Nanobody variants against a bacterial DUF6898 domain-containing protein

The target is a bacterial DUF6898 domain-containing protein: MTDNPLKNREVIIEFQQIGTIVRVSAMDVKTLTEAIIQGPANTPKPILERNALKKLEYTLKKKGIIPA

The starting binder is a nanobody, numbered sequentially along its chain: QVQLVETGGGLVQPGGSLRLSCTASGFTVSDYLMNWVRQAPGKGLEWLSGISSGSGRTYYADSVKGRFTISRDNAKNTLYLQMNSLQPDDTAVYFCAKARIIIVTGNDVSLRDGYWGQGTQVTVSS

Backbone model:
Amino acid sequence: MTDNPLKNREVIIEFQQIGTIVRVSAMDVKTLTEAIIQGPANTPKPILERNALKKLEYTLKKKGIIPA
Amino acid sequence: QVQLVETGGGLVQPGGSLRLSCTASGFTVSDYLMNWVRQAPGKGLEWLSGISSGSGRTYYADSVKGRFTISRDNAKNTLYLQMNSLQPDDTAVYFCAKARIIIVTGNDVSLRDGYWGQGTQVTVSS
């Protein structure tokens, strides 16, 4: 139940490496809502993915797009 | 069983056009984010375009914006990629992909809750 916080949402996630930092953008394709995180480039990608999705979930809830 | 079959690849001269098709079975294409991805010889996977479920909002990588058009025909359960102004560095195997989440890096593409087709070869050469 809680392992898929955006189970009904379609998302595009893009990783962009900027030197020793990775910028991760998660965009909800229905609304174009975007959440951005950054982390060290040596962070495992699944961790960065999860963190980007968590921030997107928070942003969608804050904007009233999905329930709190 | 989910199946994606790409067709329409072939040899085309620079400046030419091709339309790729991806016929789906085992699911309805309009219910999912559908994508086109390519792999050039000796290179990683490059995400090209996506079309969202439902209303069909479309997305494009900068490298193909203005030249490629994604679309779908819900009656035929088929995804299309219209490719115009083709150049030799568009030479690649082209895949369609079903996904709920697509993860794009500079040289790789991953899917969550998704499937790949087998691909169709596009060769742009004089």

All structures and binding effects here are model predictions, so experiments might show something different.

Would a variant changing binder leucine 33 to lysine, arginine 57 to valine and arginine 112 to histidine bind less well than the starting design? Leu33 rests against target Glu10 and makes a backbone hydrogen bond to it, Arg57 touches target Leu32, and Arg112 forms a salt bridge with target Glu49.

Prediction: Yes, far less well. The variant cannot be placed reliably, so contacts cannot show which edit is responsible. The starting design remains the incumbent, the best so far and the basis for further edits.

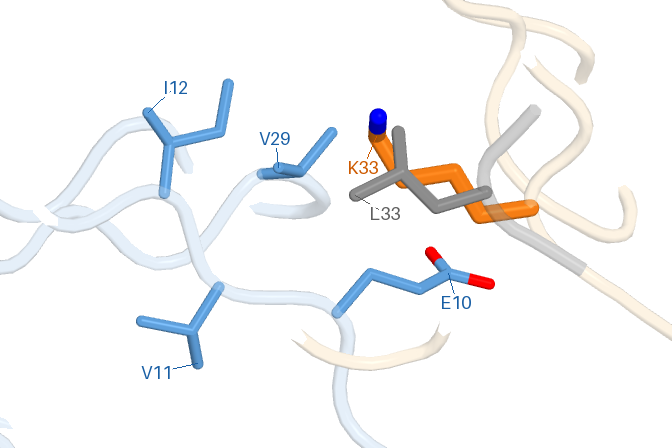
Leucine 33 to lysine beside target Glu10, Ile12 and Val29, with the old side chain gray, the new one orange and target residues blue. These views use one predicted model apiece and draw its polar contacts as dashes; some don't hold up in repeat predictions, and the text doesn't count them.

Which way does binding move with binder arginine 57 to tyrosine, arginine 100 to leucine and isoleucine 102 to tryptophan? Arg57 meets target Leu32. Arg100 touches target Lys7 and hydrogen-bonds to the backbone at Leu6 and Val11. Ile102 lies against target Ile12 and pairs its backbone with Val11 and Ile13.

Prediction: Sharply downward, with no dependable binding geometry. Lost polar contacts at position 100 or crowding at 102 could contribute, but neither is tested alone.

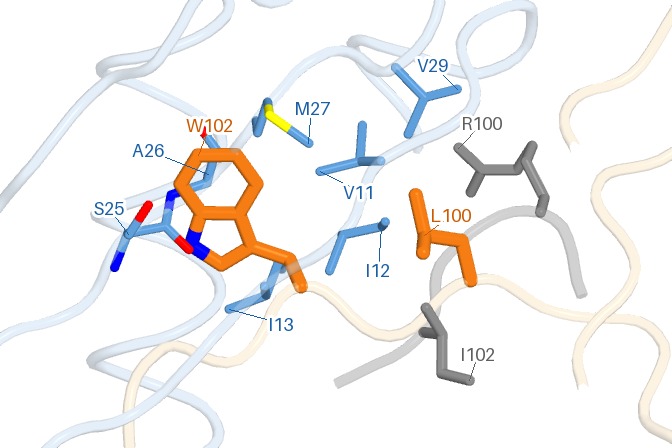
Arginine 100 to leucine and isoleucine 102 to tryptophan, overlaid on the incumbent's pose near target Val11, Ile12, Ile13 and Met27.

Would binder arginine 112 to glycine alone help or hurt the interaction? This arginine, in the CDR3 loop, pairs with Glu49 on a target helix.

Prediction: It would hurt greatly. No convincing complex forms. Glycine removes the positive charge and loosens the loop, and either effect could explain the loss.

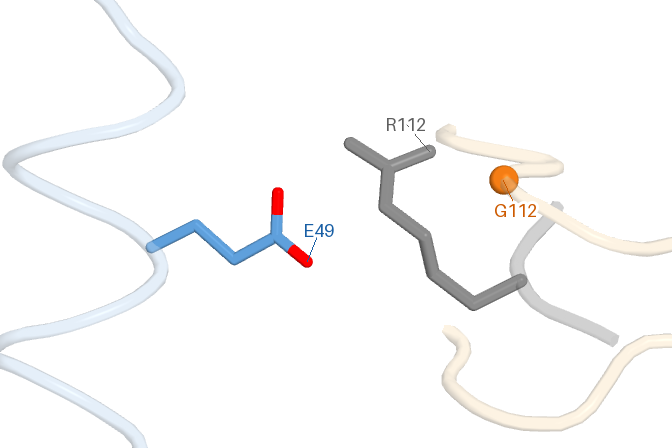
Arginine 112 to glycine, overlaid on the incumbent's pose near target Glu49.

Suppose serine 110 to arginine is introduced into the binder, at a position with no steady target contact. What happens to binding?

Prediction: It likely improves. Arg110 forms a salt bridge with target Glu49, probably because its long, positive side chain reaches an acid that serine cannot. This variant becomes the incumbent.

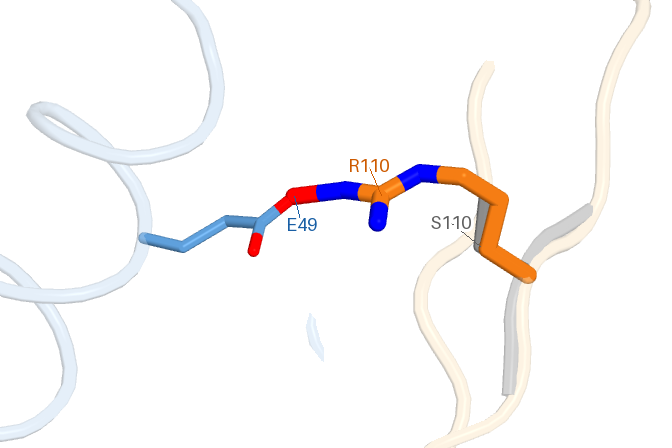
Serine 110 to arginine beside target Glu49.

Is the binder a weaker or stronger partner with isoleucine 102 to leucine, valine 104 to isoleucine and glycine 114 to alanine? Ile102 touches target Ile12, and the backbones of Ile102 and Val104 pair with the target strand at Val11, Ile13 and Phe15. Gly114 has no lasting contact.

Prediction: Much weaker, it appears. The backbone pairing survives, Leu102 still touches target Ile12, Ile104 reaches target Glu14, and Ala114 stays out of contact. However, binder Ile101 loses its packing with target Val11, as does binder Thr105 with target Phe15. The loop may sit less snugly, though no single edit can be blamed.

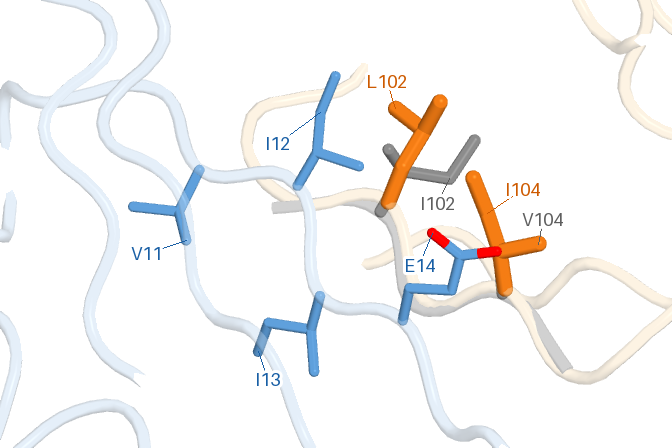
Valine 104 to isoleucine and isoleucine 102 to leucine along target Val11 through Glu14.

How is binding affected by binder arginine 57 to tyrosine, arginine 100 to tryptophan and arginine 110 to asparagine? Arg57 touches target Leu32, and Arg110 pairs with target Glu49. Arg100 hydrogen-bonds to the target backbone at Leu6, Lys7, Arg9 and Val11, and leans on Lys7 and Asn8.

Prediction: Very negatively, and the binder's placement becomes uncertain. Plausibly, tryptophan cannot reproduce arginine's spread of hydrogen bonds, and neutral asparagine cannot replace the salt bridge.

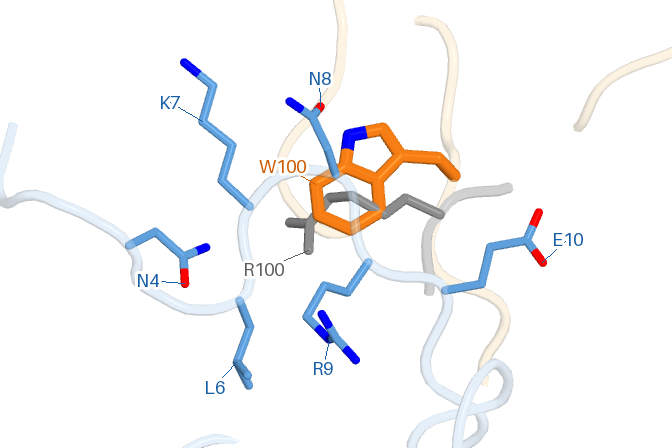
Arginine 100 to tryptophan beside target Asn4 and Leu6 through Glu10.

Would the variant with binder leucine 33 to threonine bind less well than the incumbent? Leu33, in CDR1, meets target Glu10 through packing and a backbone hydrogen bond.

Prediction: Yes, far less well, with no reliable pose. Threonine is shorter and more polar, so leucine's nonpolar bulk may be needed against the target or to support the binder's own loops.

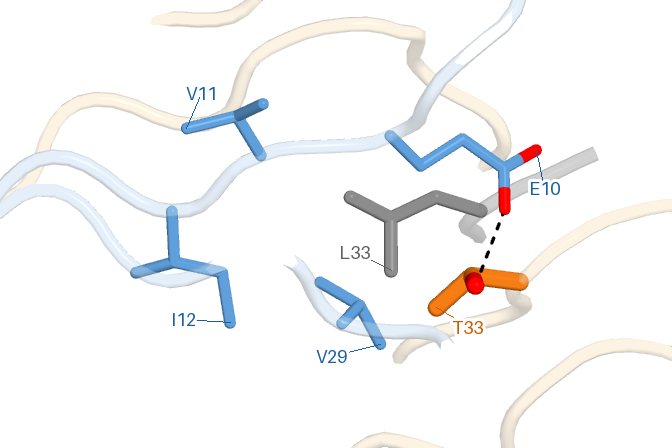
Leucine 33 to threonine near target Glu10, Ile12 and Val29.

In which direction, if any, does binder arginine 57 to alanine shift binding? Arg57, in CDR2, lies against target Leu32.

Prediction: Steeply downward. Ala57 makes no steady contact with the target. Arginine's long hydrocarbon stem probably covers the nonpolar leucine in a way that a methyl group cannot.

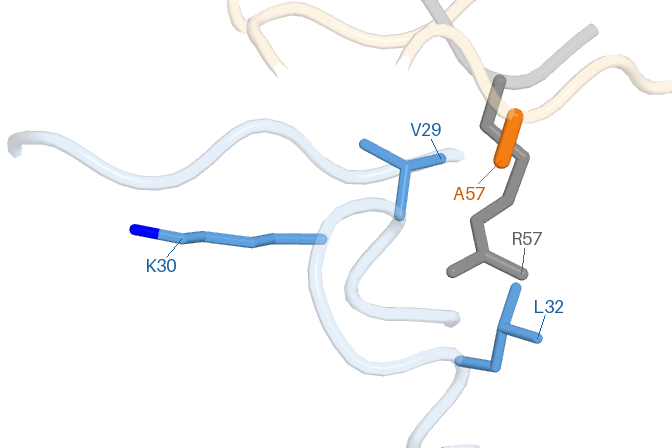
Arginine 57 to alanine near target Val29, Lys30 and Leu32.

Would binder leucine 33 to tyrosine, arginine 57 to tyrosine and tyrosine 59 to threonine help or hurt? Leu33 contacts target Glu10, and Arg57 contacts target Leu32. Tyr59 covers target Ile12, Met27, Val29 and Leu32, and hydrogen-bonds to the Val29 backbone.

Prediction: They would hurt badly, leaving no trustworthy pose. Threonine seems too small for the hydrophobic patch under Tyr59, but either new tyrosine could also contribute.

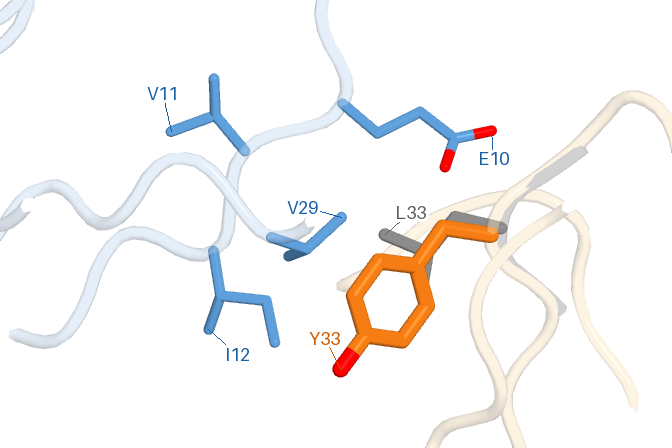
Leucine 33 to tyrosine, overlaid on the incumbent's pose near target Glu10, Ile12 and Val29.

Suppose the binder receives only valine 104 to isoleucine. Val104 makes backbone hydrogen bonds with target Ile13 and Phe15. What happens to binding?

Prediction: It likely improves. Ile104 keeps those bonds and adds packing against target Glu14, presumably through its extra carbon. The earlier loss involving this edit therefore seems to stem from Leu102, Ala114 or the combination. Ile104 joins Arg110 in the incumbent.

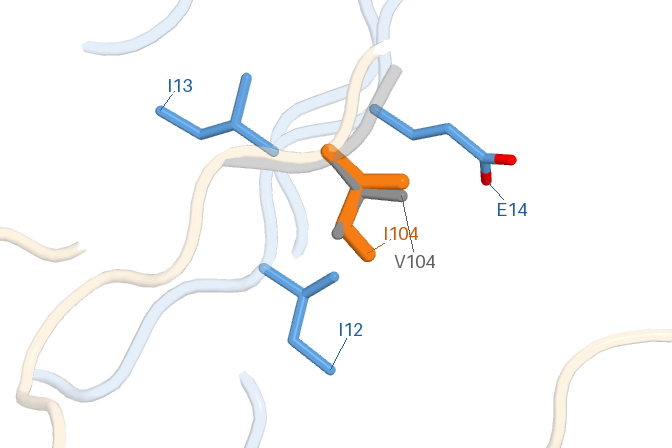
Valine 104 to isoleucine beside target Ile12, Ile13 and Glu14.

Does the binder become a weaker or stronger partner with leucine 33 to phenylalanine, isoleucine 101 to valine and arginine 110 to glycine? Leu33 touches target Glu10, Ile101 sits against target Val11, Ile13 and Leu53, and Arg110 pairs with target Glu49.

Prediction: Far weaker, it appears. Phe33 touches target Glu10, Ile12 and Val29 but lacks the backbone hydrogen bond. Val101 only grazes target Val11 and Ile13, and Gly110 loses the salt bridge. Binder Ser53, Tyr59 and Ile103 also give up contacts, so the damage may be spread across the interface.

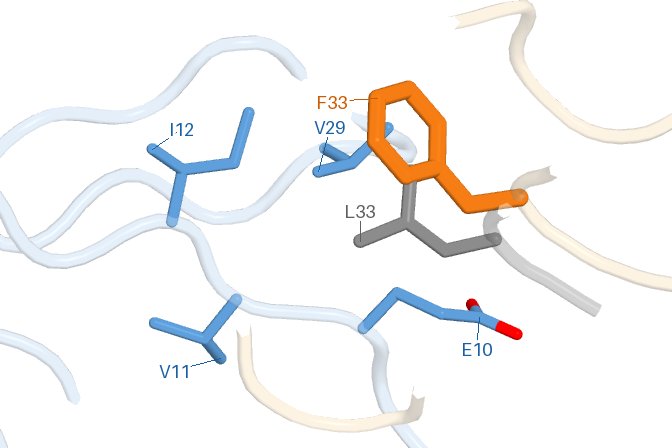
Leucine 33 to phenylalanine near target Glu10, Ile12 and Val29.

How is binding affected by binder aspartate 31 to serine, isoleucine 102 to threonine and arginine 110 to aspartate? Asp31 brushes target Glu10, Ile102 pairs with the target strand and touches Ile12, and Arg110 bridges to target Glu49.

Prediction: Negatively. Ser31 still brushes Glu10, while Thr102 keeps its backbone bonds but leaves Ile12. Asp110 makes no steady contact, and like-charged Glu49 may repel it. Nearby, binder Leu33 shifts its packing to target Ile12 and Val29, and target Glu10 gains contact with binder Tyr32 while losing its bonds to binder Ser53.

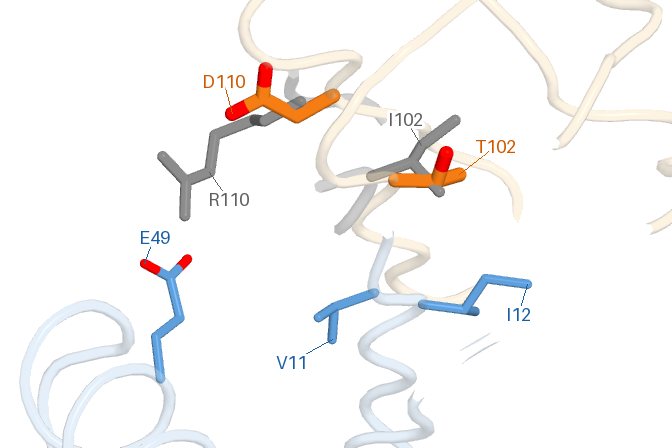
Isoleucine 102 to threonine and arginine 110 to aspartate with target Val11, Ile12 and Glu49.

Would the variant with binder leucine 33 to arginine bind less well than the incumbent? Leu33 lies against acidic target Glu10 and bonds to it through the backbone.

Prediction: Yes, far less well, and no clear pose emerges. Despite the nearby acid, a long, charged side chain may fit poorly beside nonpolar target Ile12 and Val29. As with threonine, the site seems to prefer leucine's size and nonpolar character.

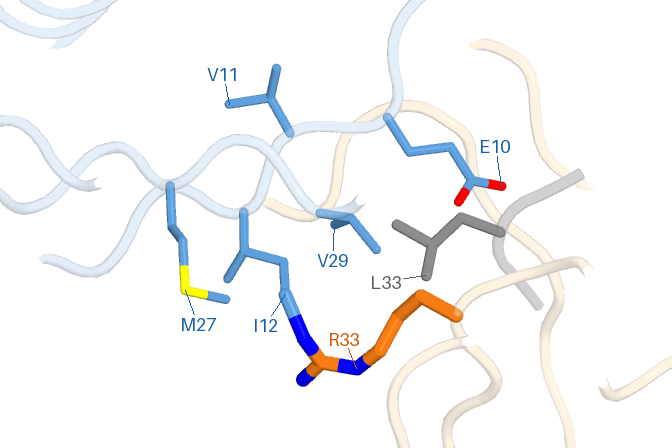
Leucine 33 to arginine near target Glu10, Ile12, Met27 and Val29.

Which way does binding move with binder isoleucine 102 to valine, isoleucine 104 to arginine and glycine 114 to alanine? Both isoleucines pair with the target strand, touching its Ile12 and Glu14 respectively. Gly114 has no steady contact.

Prediction: Upward. Arg104 keeps the backbone bonds and packing and adds a salt bridge with target Glu14. Val102 stays paired but leaves target Ile12, and Ala114 has no steady contact. Binder Leu33 gains target Val29, while binder Ser53 and Tyr59 lose hydrogen bonds. The salt bridge may outweigh these losses, though it is not isolated here. All three edits enter the incumbent.

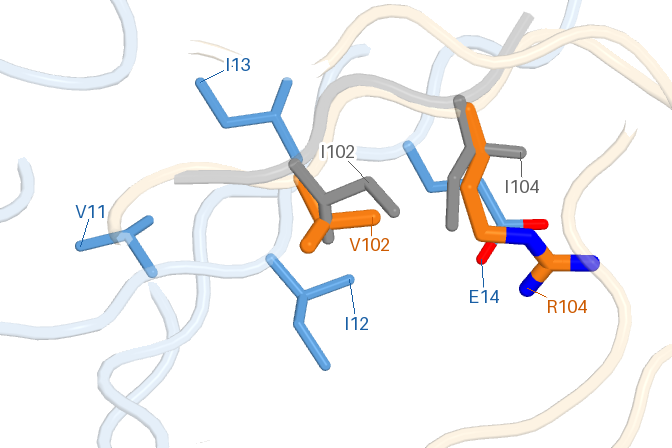
Isoleucine 104 to arginine and isoleucine 102 to valine along target Val11 through Glu14.

Would binder arginine 100 to glycine, arginine 104 to isoleucine and leucine 111 to isoleucine help or hurt? Arg100 bonds to the target backbone at Leu6, Lys7 and Val11, and touches Lys7 and Arg9. Arg104 pairs with the target strand and bridges to Glu14. Leu111 has no lasting contact.

Prediction: They would hurt severely, with no credible complex. Giving up two arginines' polar contacts is a likely cause, and glycine may also slacken the loop.

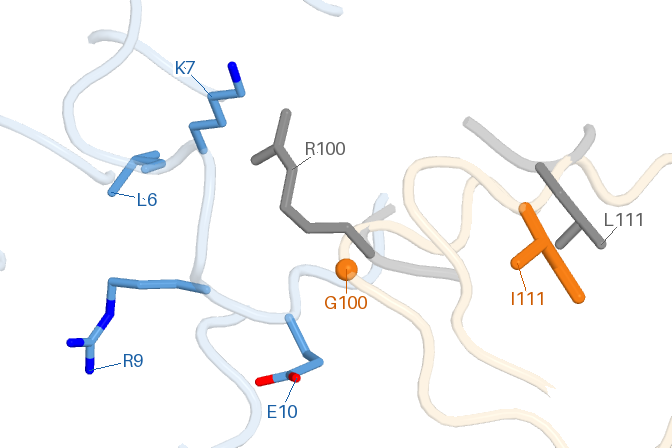
Arginine 100 to glycine and leucine 111 to isoleucine with target Leu6, Lys7, Arg9 and Glu10.

Suppose the binder receives only arginine 104 to phenylalanine. Arg104 packs and forms a salt bridge with target Glu14, between backbone bonds to Ile13 and Phe15. What happens to binding?

Prediction: It probably weakens greatly. Phe104 keeps the backbone bonds and lies against target Ile12 and Glu14, but the salt bridge is gone. Extra nonpolar contact apparently cannot replace the charge pairing.

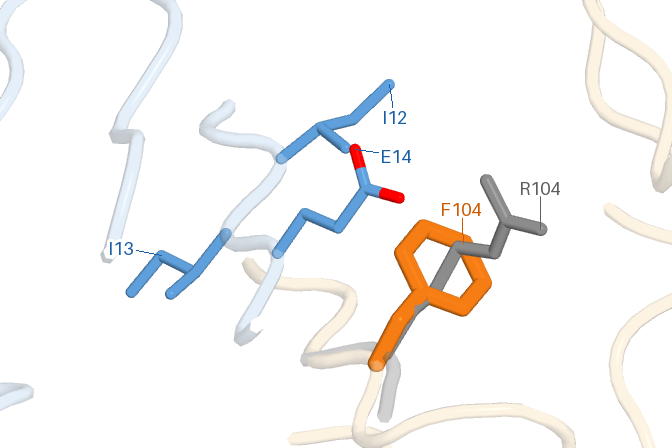
Arginine 104 to phenylalanine beside target Ile12, Ile13 and Glu14.

The best design overall carries Val102, Arg104, Arg110 and Ala114, and is predicted to bind far better than the start, with a confidently modelled interface: QVQLVETGGGLVQPGGSLRLSCTASGFTVSDYLMNWVRQAPGKGLEWLSGISSGSGRTYYADSVKGRFTISRDNAKNTLYLQMNSLQPDDTAVYFCAKARIVIRTGNDVRLRDAYWGQGTQVTVSS

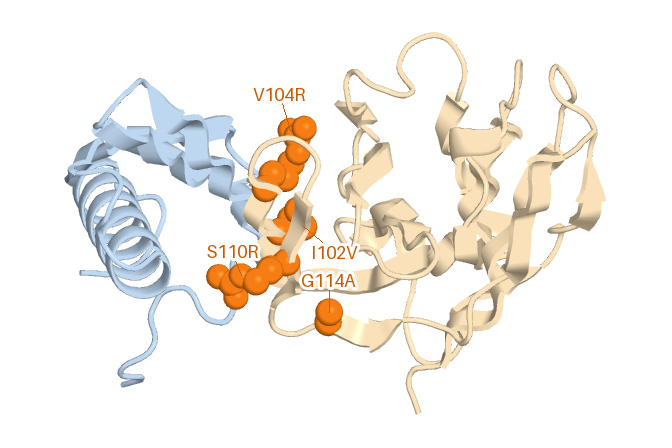
The final complex, with the target pale blue, the binder pale orange and side chains that differ from the start as orange spheres.

What does this target want from a binder? The predictions favor a CDR3 whose backbone at positions 100, 102 and 104 pairs with target Val11, Ile13 and Phe15. Binder Ile101, Ile103 and Thr105 cover the nonpolar side chains of target Ile13 and Phe15. Position 102 appears to suit isoleucine or valine, although it is only edited alongside other positions. Around this core, the predictions favor binder arginines: at 100 for the target's loop backbone, at 104 for target Glu14, and at 110 and 112 for target Glu49.

Outside CDR3, they favor keeping binder Leu33 against target Glu10, Ile12 and Val29, the long Arg57 against target Leu32 and, less certainly, the aromatic Tyr59 against target Met27. The clearest predicted liabilities, each seen as a single edit to the binder, are threonine or arginine at 33, alanine at 57, phenylalanine in place of arginine at 104, and glycine at 112.